# Mutations in a minibinder against sigma-70 region 2

The starting design was an 84-residue, three-helix minibinder directed at sigma-70 region 2 from Eubacteriales.

Target sequence: MANDTIDLEELYRSYFPKIYNFFFYKLLHREDAEDLTAKTFLKIAEHLHTYHSEKAKAGTWAWRIAENTLIDFYRTQKRHLSTDDEQEALAQALSVSFDEQYEQIASPKRRALYAALRQLPERDRMLVCYKYLLGWSYHEIAEKLQINESTLASALQRAKEKLRKYLKDTQF

Starting design: DDDEELIDEIEDLARQLRRASRAYSRARSERERRRAYPRLERLLDRLVSATIELYATARYSEEGEEIYDRLFGGDDPLFEELFE

Co-folded model of the target and the binder:
């Protein structure tokens, strides 16, 4: 009833920057973010015929596909790397790639944000991305991560304070 | 110039994507969807790659920063939250 004709082009234009930005801030690696963004929209295209607007808004549906794409990425990375040495080498390579991408950023504001995000533990980056990029409520994040809301609120506040400190201390 | 060619490519790919997406959505069987899928896949691969290339170019110039702001809505929402 509501939508047998979801427009993939319209969804792409509305959600490409949001989905790419989510992956890029989460992974801090351009090529992986590009790959996951492409895979996400391909999965969206694959399942267009199963979308029901009565069950979920298009944006909510698209975000769930993006999250599942990220989970699959982590699962594939673990299976591909069979030793601790190989996993350490991948992590180091990803870190070096961030420095190259940092040098390509013309905006001082965005350079400072990327540098600050690099200093956060991965878990803190995840919390910040869910809350401030995806706009999830504390309840939604708490359910997703299976922690109570007061613990989440404290962790998120500490992560935000770390970011503010790094942004003031290292930029300008 | 290279940015103008890339923008033209993105616009053309977006028009083709609209048509390919409609064809895929109107397929009435799995066979028809499977037949329509490869064009949709190729268009999306090309479109995403071209869009990210434009975004990367935007990081090197004032004109590029204006394009970047259009793609990401001006200020980064996370940055605004942190600096109020």
């Amino acid at each position: 009833m509501a939508n047998d004709t979801i427009d993939l082009e319209e969804l792409y234009r509305s959600y490409f920057p949001k989905i790419y930005n989510f992956f890029f801030y989460k992974l801090l690696h351009r090529e992986d973010a590009e790959d996951l963004t492409a895979k996400t929209f391909l999965k969206i295209a694959e399942h267009l015929h199963t979308y029901h607007s009565e069950k979920a808004k298009a944006g909510t549906w698209a975000w769930r596909i993006a999250e599942n794409t990220l989970i699959d990425f982590y699962r594939t990375q673990k299976r591909h790397l069979s030793t601790d040495d190989e996993q350490e080498a991948l992590a180091q390579a990803l870190s070096v790639s961030f420095d190259e991408q940092y040098e390509q950023i013309a905006s001082p504001k965005r350079r400072a944000l990327y540098a600050a995000l690099r200093q956060l533990p991965e878990r803190d980056r995840m919390l910040v991305c869910y809350k401030y990029l995806l706009g999830w409520s504390y309840h939604e994040i708490a359910e997703k991560l299976q922690i109570n809301e007061s613990t989440l609120a404290s962790a998120l506040q500490r992560a935000k304070e770390k970011l503010r400190k790094y942004l003031k201390d290292t930029q300008f | 110039d290279d940015d103008e060619e890339l923008i033209d490519e993105i616009e053309d790919l977006a028009r083709q994507l609209r048509r390919a997406s409609r064809a895929y959505s109107r397929a009435r069987s799995e066979r028809e969807r499977r037949r329509a899928y490869p064009r949709l896949e190729r268009l999306l691969d090309r479109l995403v790659s071209a869009t990210i290339e434009l975004y990367a170019t935007a990081r090197y110039s004032e004109e590029g920063e204006e394009i970047y702001d259009r793609l990401f809505g001006g200020d980064d929402p996370l940055f605004e939250e942190l600096f109020e």

Binder helices 1 and 2 lay across target Leu8, Tyr12, Phe16, Tyr20, Phe41 and Leu42, with salt bridges running from helix 1 to target Asp7, Glu9 and Arg13. A loop led to helix 3, which reached a second patch around target Leu113, Tyr132 and Leu167. All structures and binding effects described here were computed, and none was measured.

## S21L

S21L gave a large predicted loss of affinity. Binder Ser21, in helix 1, had rested against target Leu8, but the mutant could not be placed reliably on the target, so contacts offered no explanation.

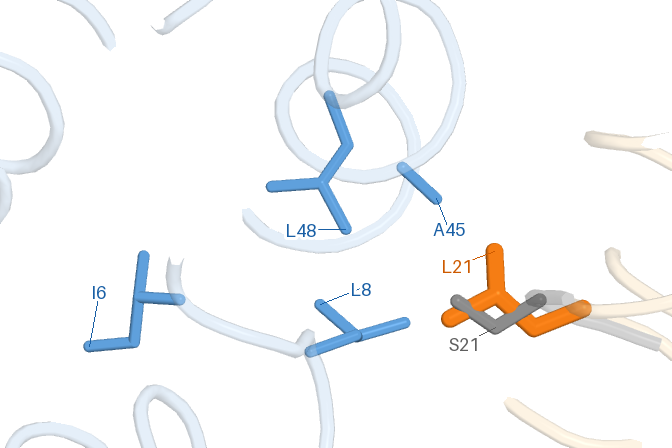
S21L near target Leu8, Ala45 and Leu48, with the old side chain gray, the new one orange and target residues blue. The close-ups each come from a single predicted structure, whose polar contacts are dashed; the text follows the consensus of the predictions, so the two can differ.

## L47D

L47D was expected to reduce affinity. In helix 2, the aspartate kept leucine's packing and backbone hydrogen bond with target Tyr12, while binder Tyr37 and Glu41 lost contact with target Leu42. Partly burying a carboxylate beside an aromatic ring probably carried a desolvation cost.

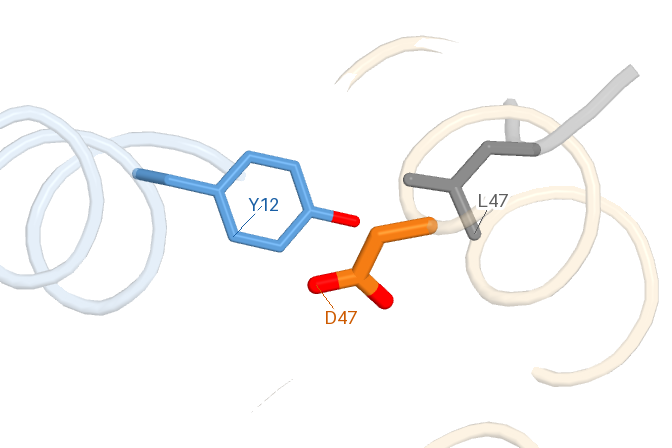
L47D beside target Tyr12.

## L78E

Predicted affinity was essentially unchanged by L78E. Binder Leu78, in helix 3, had touched target Leu113, Leu117, Val128 and Tyr132, of which glutamate retained only Tyr132. New interactions, including a salt bridge from binder Glu80 to target Lys109, may have compensated. The mutation was not kept.

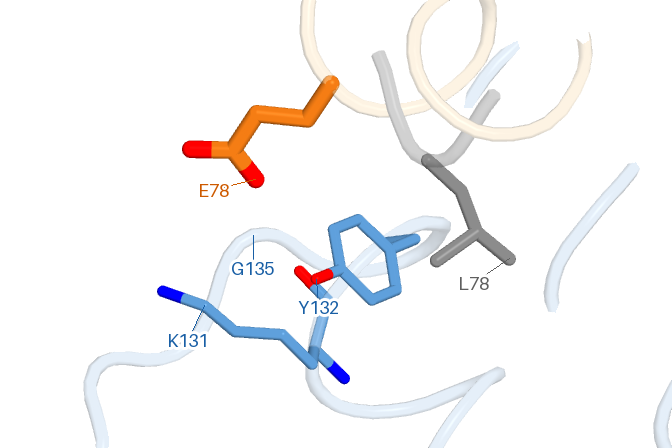
L78E near target Lys131, Tyr132 and Gly135, with the old binder superposed on the new pose.

## T51V

A large predicted loss followed T51V. Binder Thr51, in helix 2, had hydrogen-bonded to target Tyr12 and leaned against target Phe16. Valine has a similar shape without the hydroxyl, suggesting that the hydrogen bond mattered, although the mutant's placement was too uncertain to confirm this.

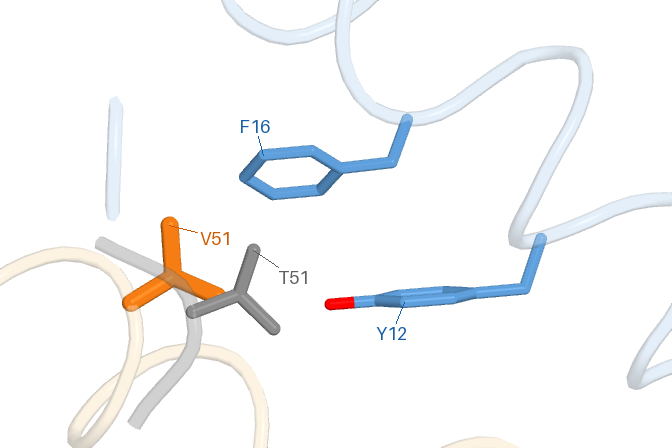
T51V beside target Tyr12 and Phe16, with the variant superposed on the earlier pose.

## L44E/D45E/T51S/F83M

Together, L44E/D45E/T51S/F83M were expected to reduce affinity. In helix 2, Glu44 stayed against target Phe41 and Leu42 but lost target Leu8, and position 45 gave up a marginal contact with target Ala38. Binder Ser51 preserved the hydrogen bond to target Tyr12, and Met83 in helix 3 still met target Leu167. The charge introduced into a hydrophobic patch at position 44 was a plausible cause, but it was not tested alone.

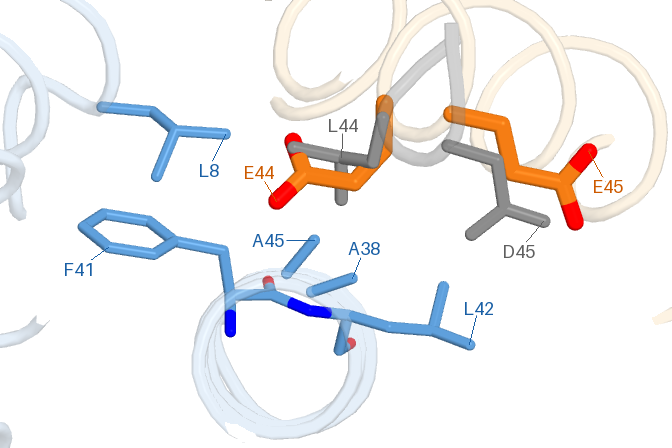
L44E and D45E near target Leu8, Ala38, Phe41 and Leu42.

## R18H/Y55I/R59G/F72W

R18H/Y55I/R59G/F72W produced a predicted loss. In helix 1, histidine exchanged arginine's salt bridges to target Asp7 and Glu9 for packing and a hydrogen bond to the backbone of target Leu8. Binder position 55 lost target Tyr20, and loop position 59 lost target Ile105 and a backbone hydrogen bond with target Ala106. Binder Trp72 extended its contact from target Pro17 to target Arg13 and Phe16. The losses apparently outweighed the additions, though individual effects could not be separated.

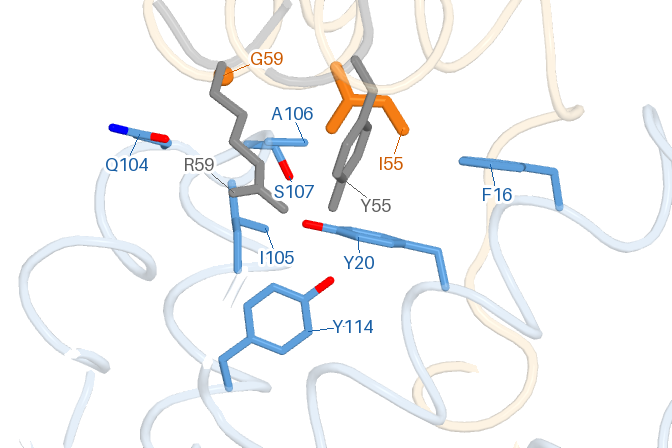
R59G and Y55I near target Phe16, Tyr20, Ile105 and Ala106.

## F72H

F72H made little predicted difference. Histidine met target Pro17 as phenylalanine had, suggesting that this loop position accepted a more polar ring. The starting sequence remained the best design so far.

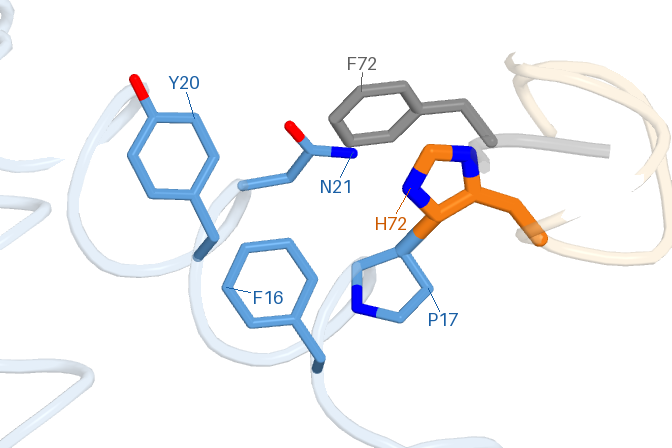
F72H near target Phe16, Pro17 and Tyr20.

## A56Y

A56Y was expected to enhance affinity. Alanine, at the end of helix 2, had only grazed target Arg30, whereas tyrosine lay against it and hydrogen-bonded to target Tyr20. The larger side chain probably filled unused space while supplying a polar partner. This became the best design so far.

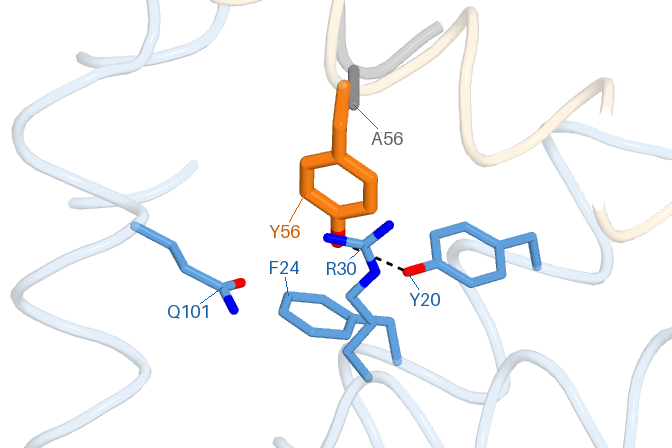
A56Y among target Tyr20, Phe24, Arg30 and Gln101.

## R59D

Adding R59D left predicted affinity about level. The loop residue lost target Ile105 and only brushed target Ala106. Hydrogen bonds from binder Tyr55 to target Asn21 and Tyr114, and a salt bridge from binder Arg22 to target Asp7, may have offset this. The design was set aside.

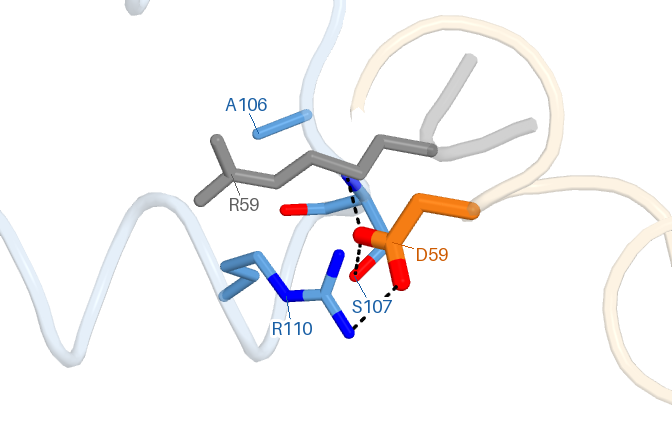
R59D near target Ala106, Ser107 and Arg110, with the old binder superposed on the new pose.

## I52V

I52V brought a predicted gain. In helix 2, valine kept isoleucine's contacts with target Phe16, Tyr20 and Glu34 and added target Arg30, while binder Tyr56 settled against target Tyr20. Removing a methyl group may have let the helix seat more closely. A56Y/I52V became the best design so far.

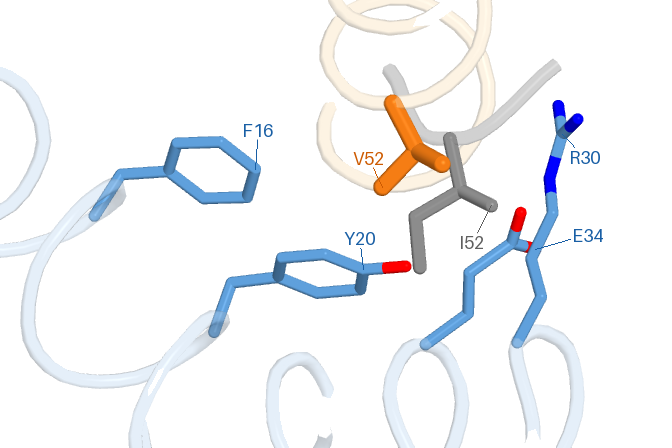
I52V among target Phe16, Tyr20, Arg30 and Glu34.

## R18L

R18L was expected to reduce affinity. Leucine still touched target Asp7 but could not replace arginine's salt bridge to target Glu9, and the bridge from binder Glu53 to target Arg30 also disappeared. Consistent with the design containing R18H, this acidic patch appeared to prefer a positive partner.

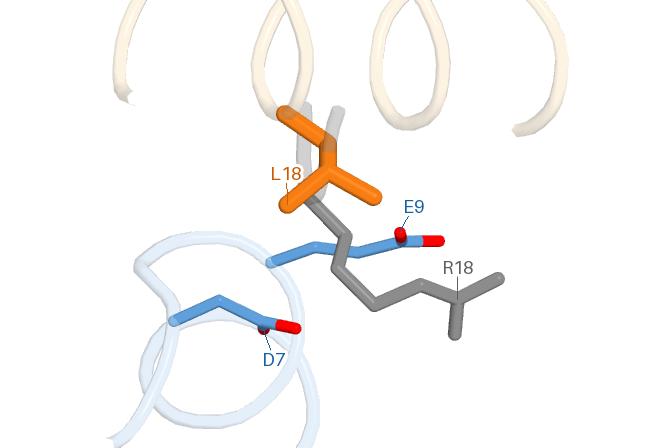
R18L beside target Asp7 and Glu9.

## L71P

No appreciable change was predicted for L71P, and the design was not retained. The loop leucine had skimmed target Arg13, whereas proline rested on target Pro17. Binder Glu81 traded a backbone hydrogen bond to target Arg164 for a salt bridge, and binder Tyr56 lost its packing against target Tyr20, so the changes may have cancelled.

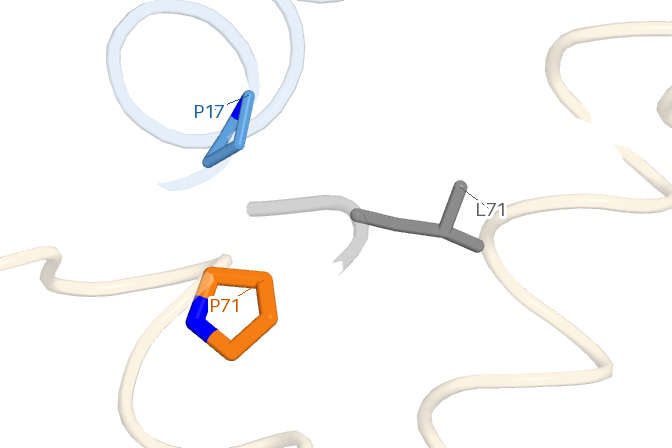
L71P beside target Pro17, with the old binder superposed on the new pose.

## D69R

D69R was predicted to be roughly neutral and was not kept. Neither side chain at this loop position engaged the target consistently, which probably explained why reversing the charge mattered so little.

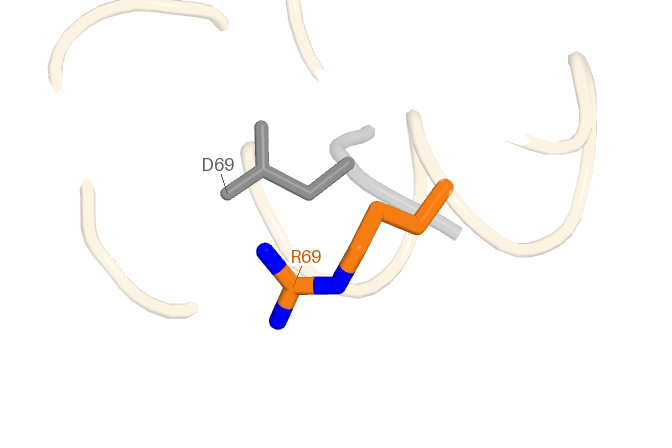
D69R, with no target residue close enough to be drawn.

## F83N

With F83N, expected affinity stayed about the same. Asparagine gave up phenylalanine's contacts with target Leu167 and Phe172, suggesting that packing at this end of helix 3 contributed little. The mutation was not carried forward.

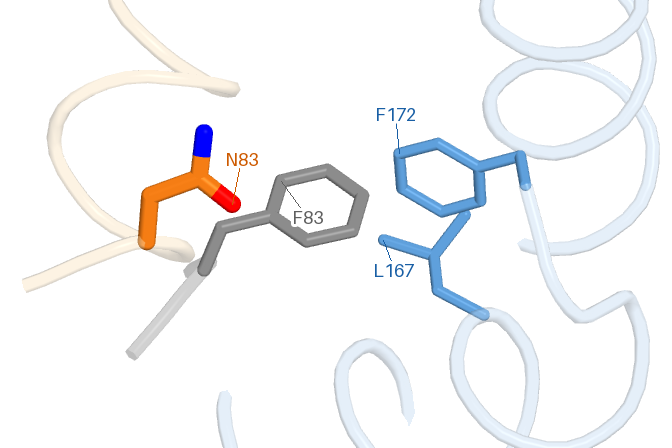
F83N near target Leu167 and Phe172.

## S21F

S21F yielded neither a clear predicted gain nor a loss. Phenylalanine kept serine's contact with target Leu8 and reached target Ala45 and Leu48, while binder Leu40 lost target Ala45. Because this large ring was tolerated, size alone could not explain the S21L result. A56Y/I52V remained the best design so far.

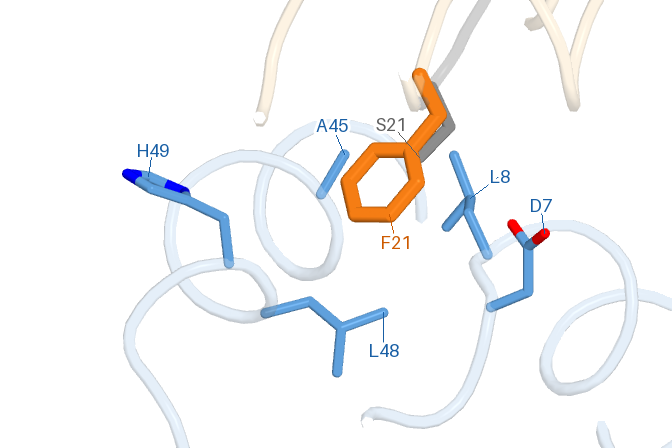
S21F near target Leu8, Ala45 and Leu48.

## E32A/R59D/L71P/F83Y

The combination E32A/R59D/L71P/F83Y was expected to enhance affinity. Position 32 in helix 2 had no stable target contact before or after. Binder Asp59 and Pro71 had none either, whereas their predecessors had touched target Ala106 and, marginally, target Arg13. Binder Tyr83 retained target Leu167 but lost target Phe172.

Elsewhere, binder Glu11 gained a salt bridge to target Arg13 and binder Tyr55 reached target Phe16 and Pro17, while binder Phe72 left that proline. The benefit may therefore have been indirect, and no single mutation could be credited. All four were kept.

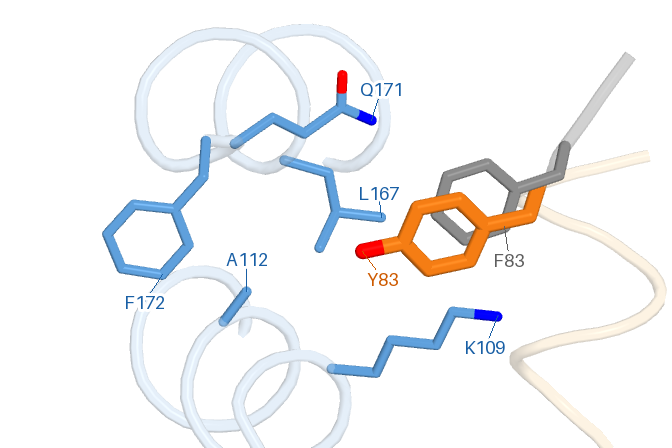
F83Y near target Lys109, Leu167 and Phe172.

## E32A/I52V/A56Y/R59D/L71P/F83Y

The best design overall carried these mutations, with a confidently modelled interface and a large predicted affinity gain over the start.

Final design: DDDEELIDEIEDLARQLRRASRAYSRARSERARRRAYPRLERLLDRLVSATVELYYTADYSEEGEEIYDRPFGGDDPLFEELYE

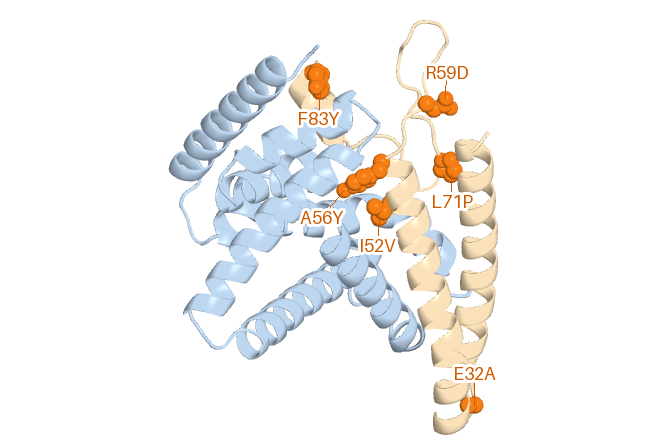
The final complex, with the target pale blue, the binder pale orange and side chains that differ from the start as orange spheres.

## What the predictions favored

The predictions favored a largely hydrophobic face on binder helix 2, with Leu44 against target Phe41 and Leu42, and Leu47 against target Tyr12. Further along, they favored a hydroxyl at binder position 51 to bond with target Tyr12, a compact valine at 52 beside target Phe16, and a tyrosine at 56 reaching target Tyr20 and Arg30. In helix 1, arginine at 18 suited target Asp7 and Glu9. Binder positions 59, 69, 71, 72, 78 and 83 were more permissive, each tolerating the single mutation tried.

The changes to avoid in the binder were valine at 51, leucine at 21, removal of the positive charge at 18, and an acidic side chain at 47 or, less certainly, at 44.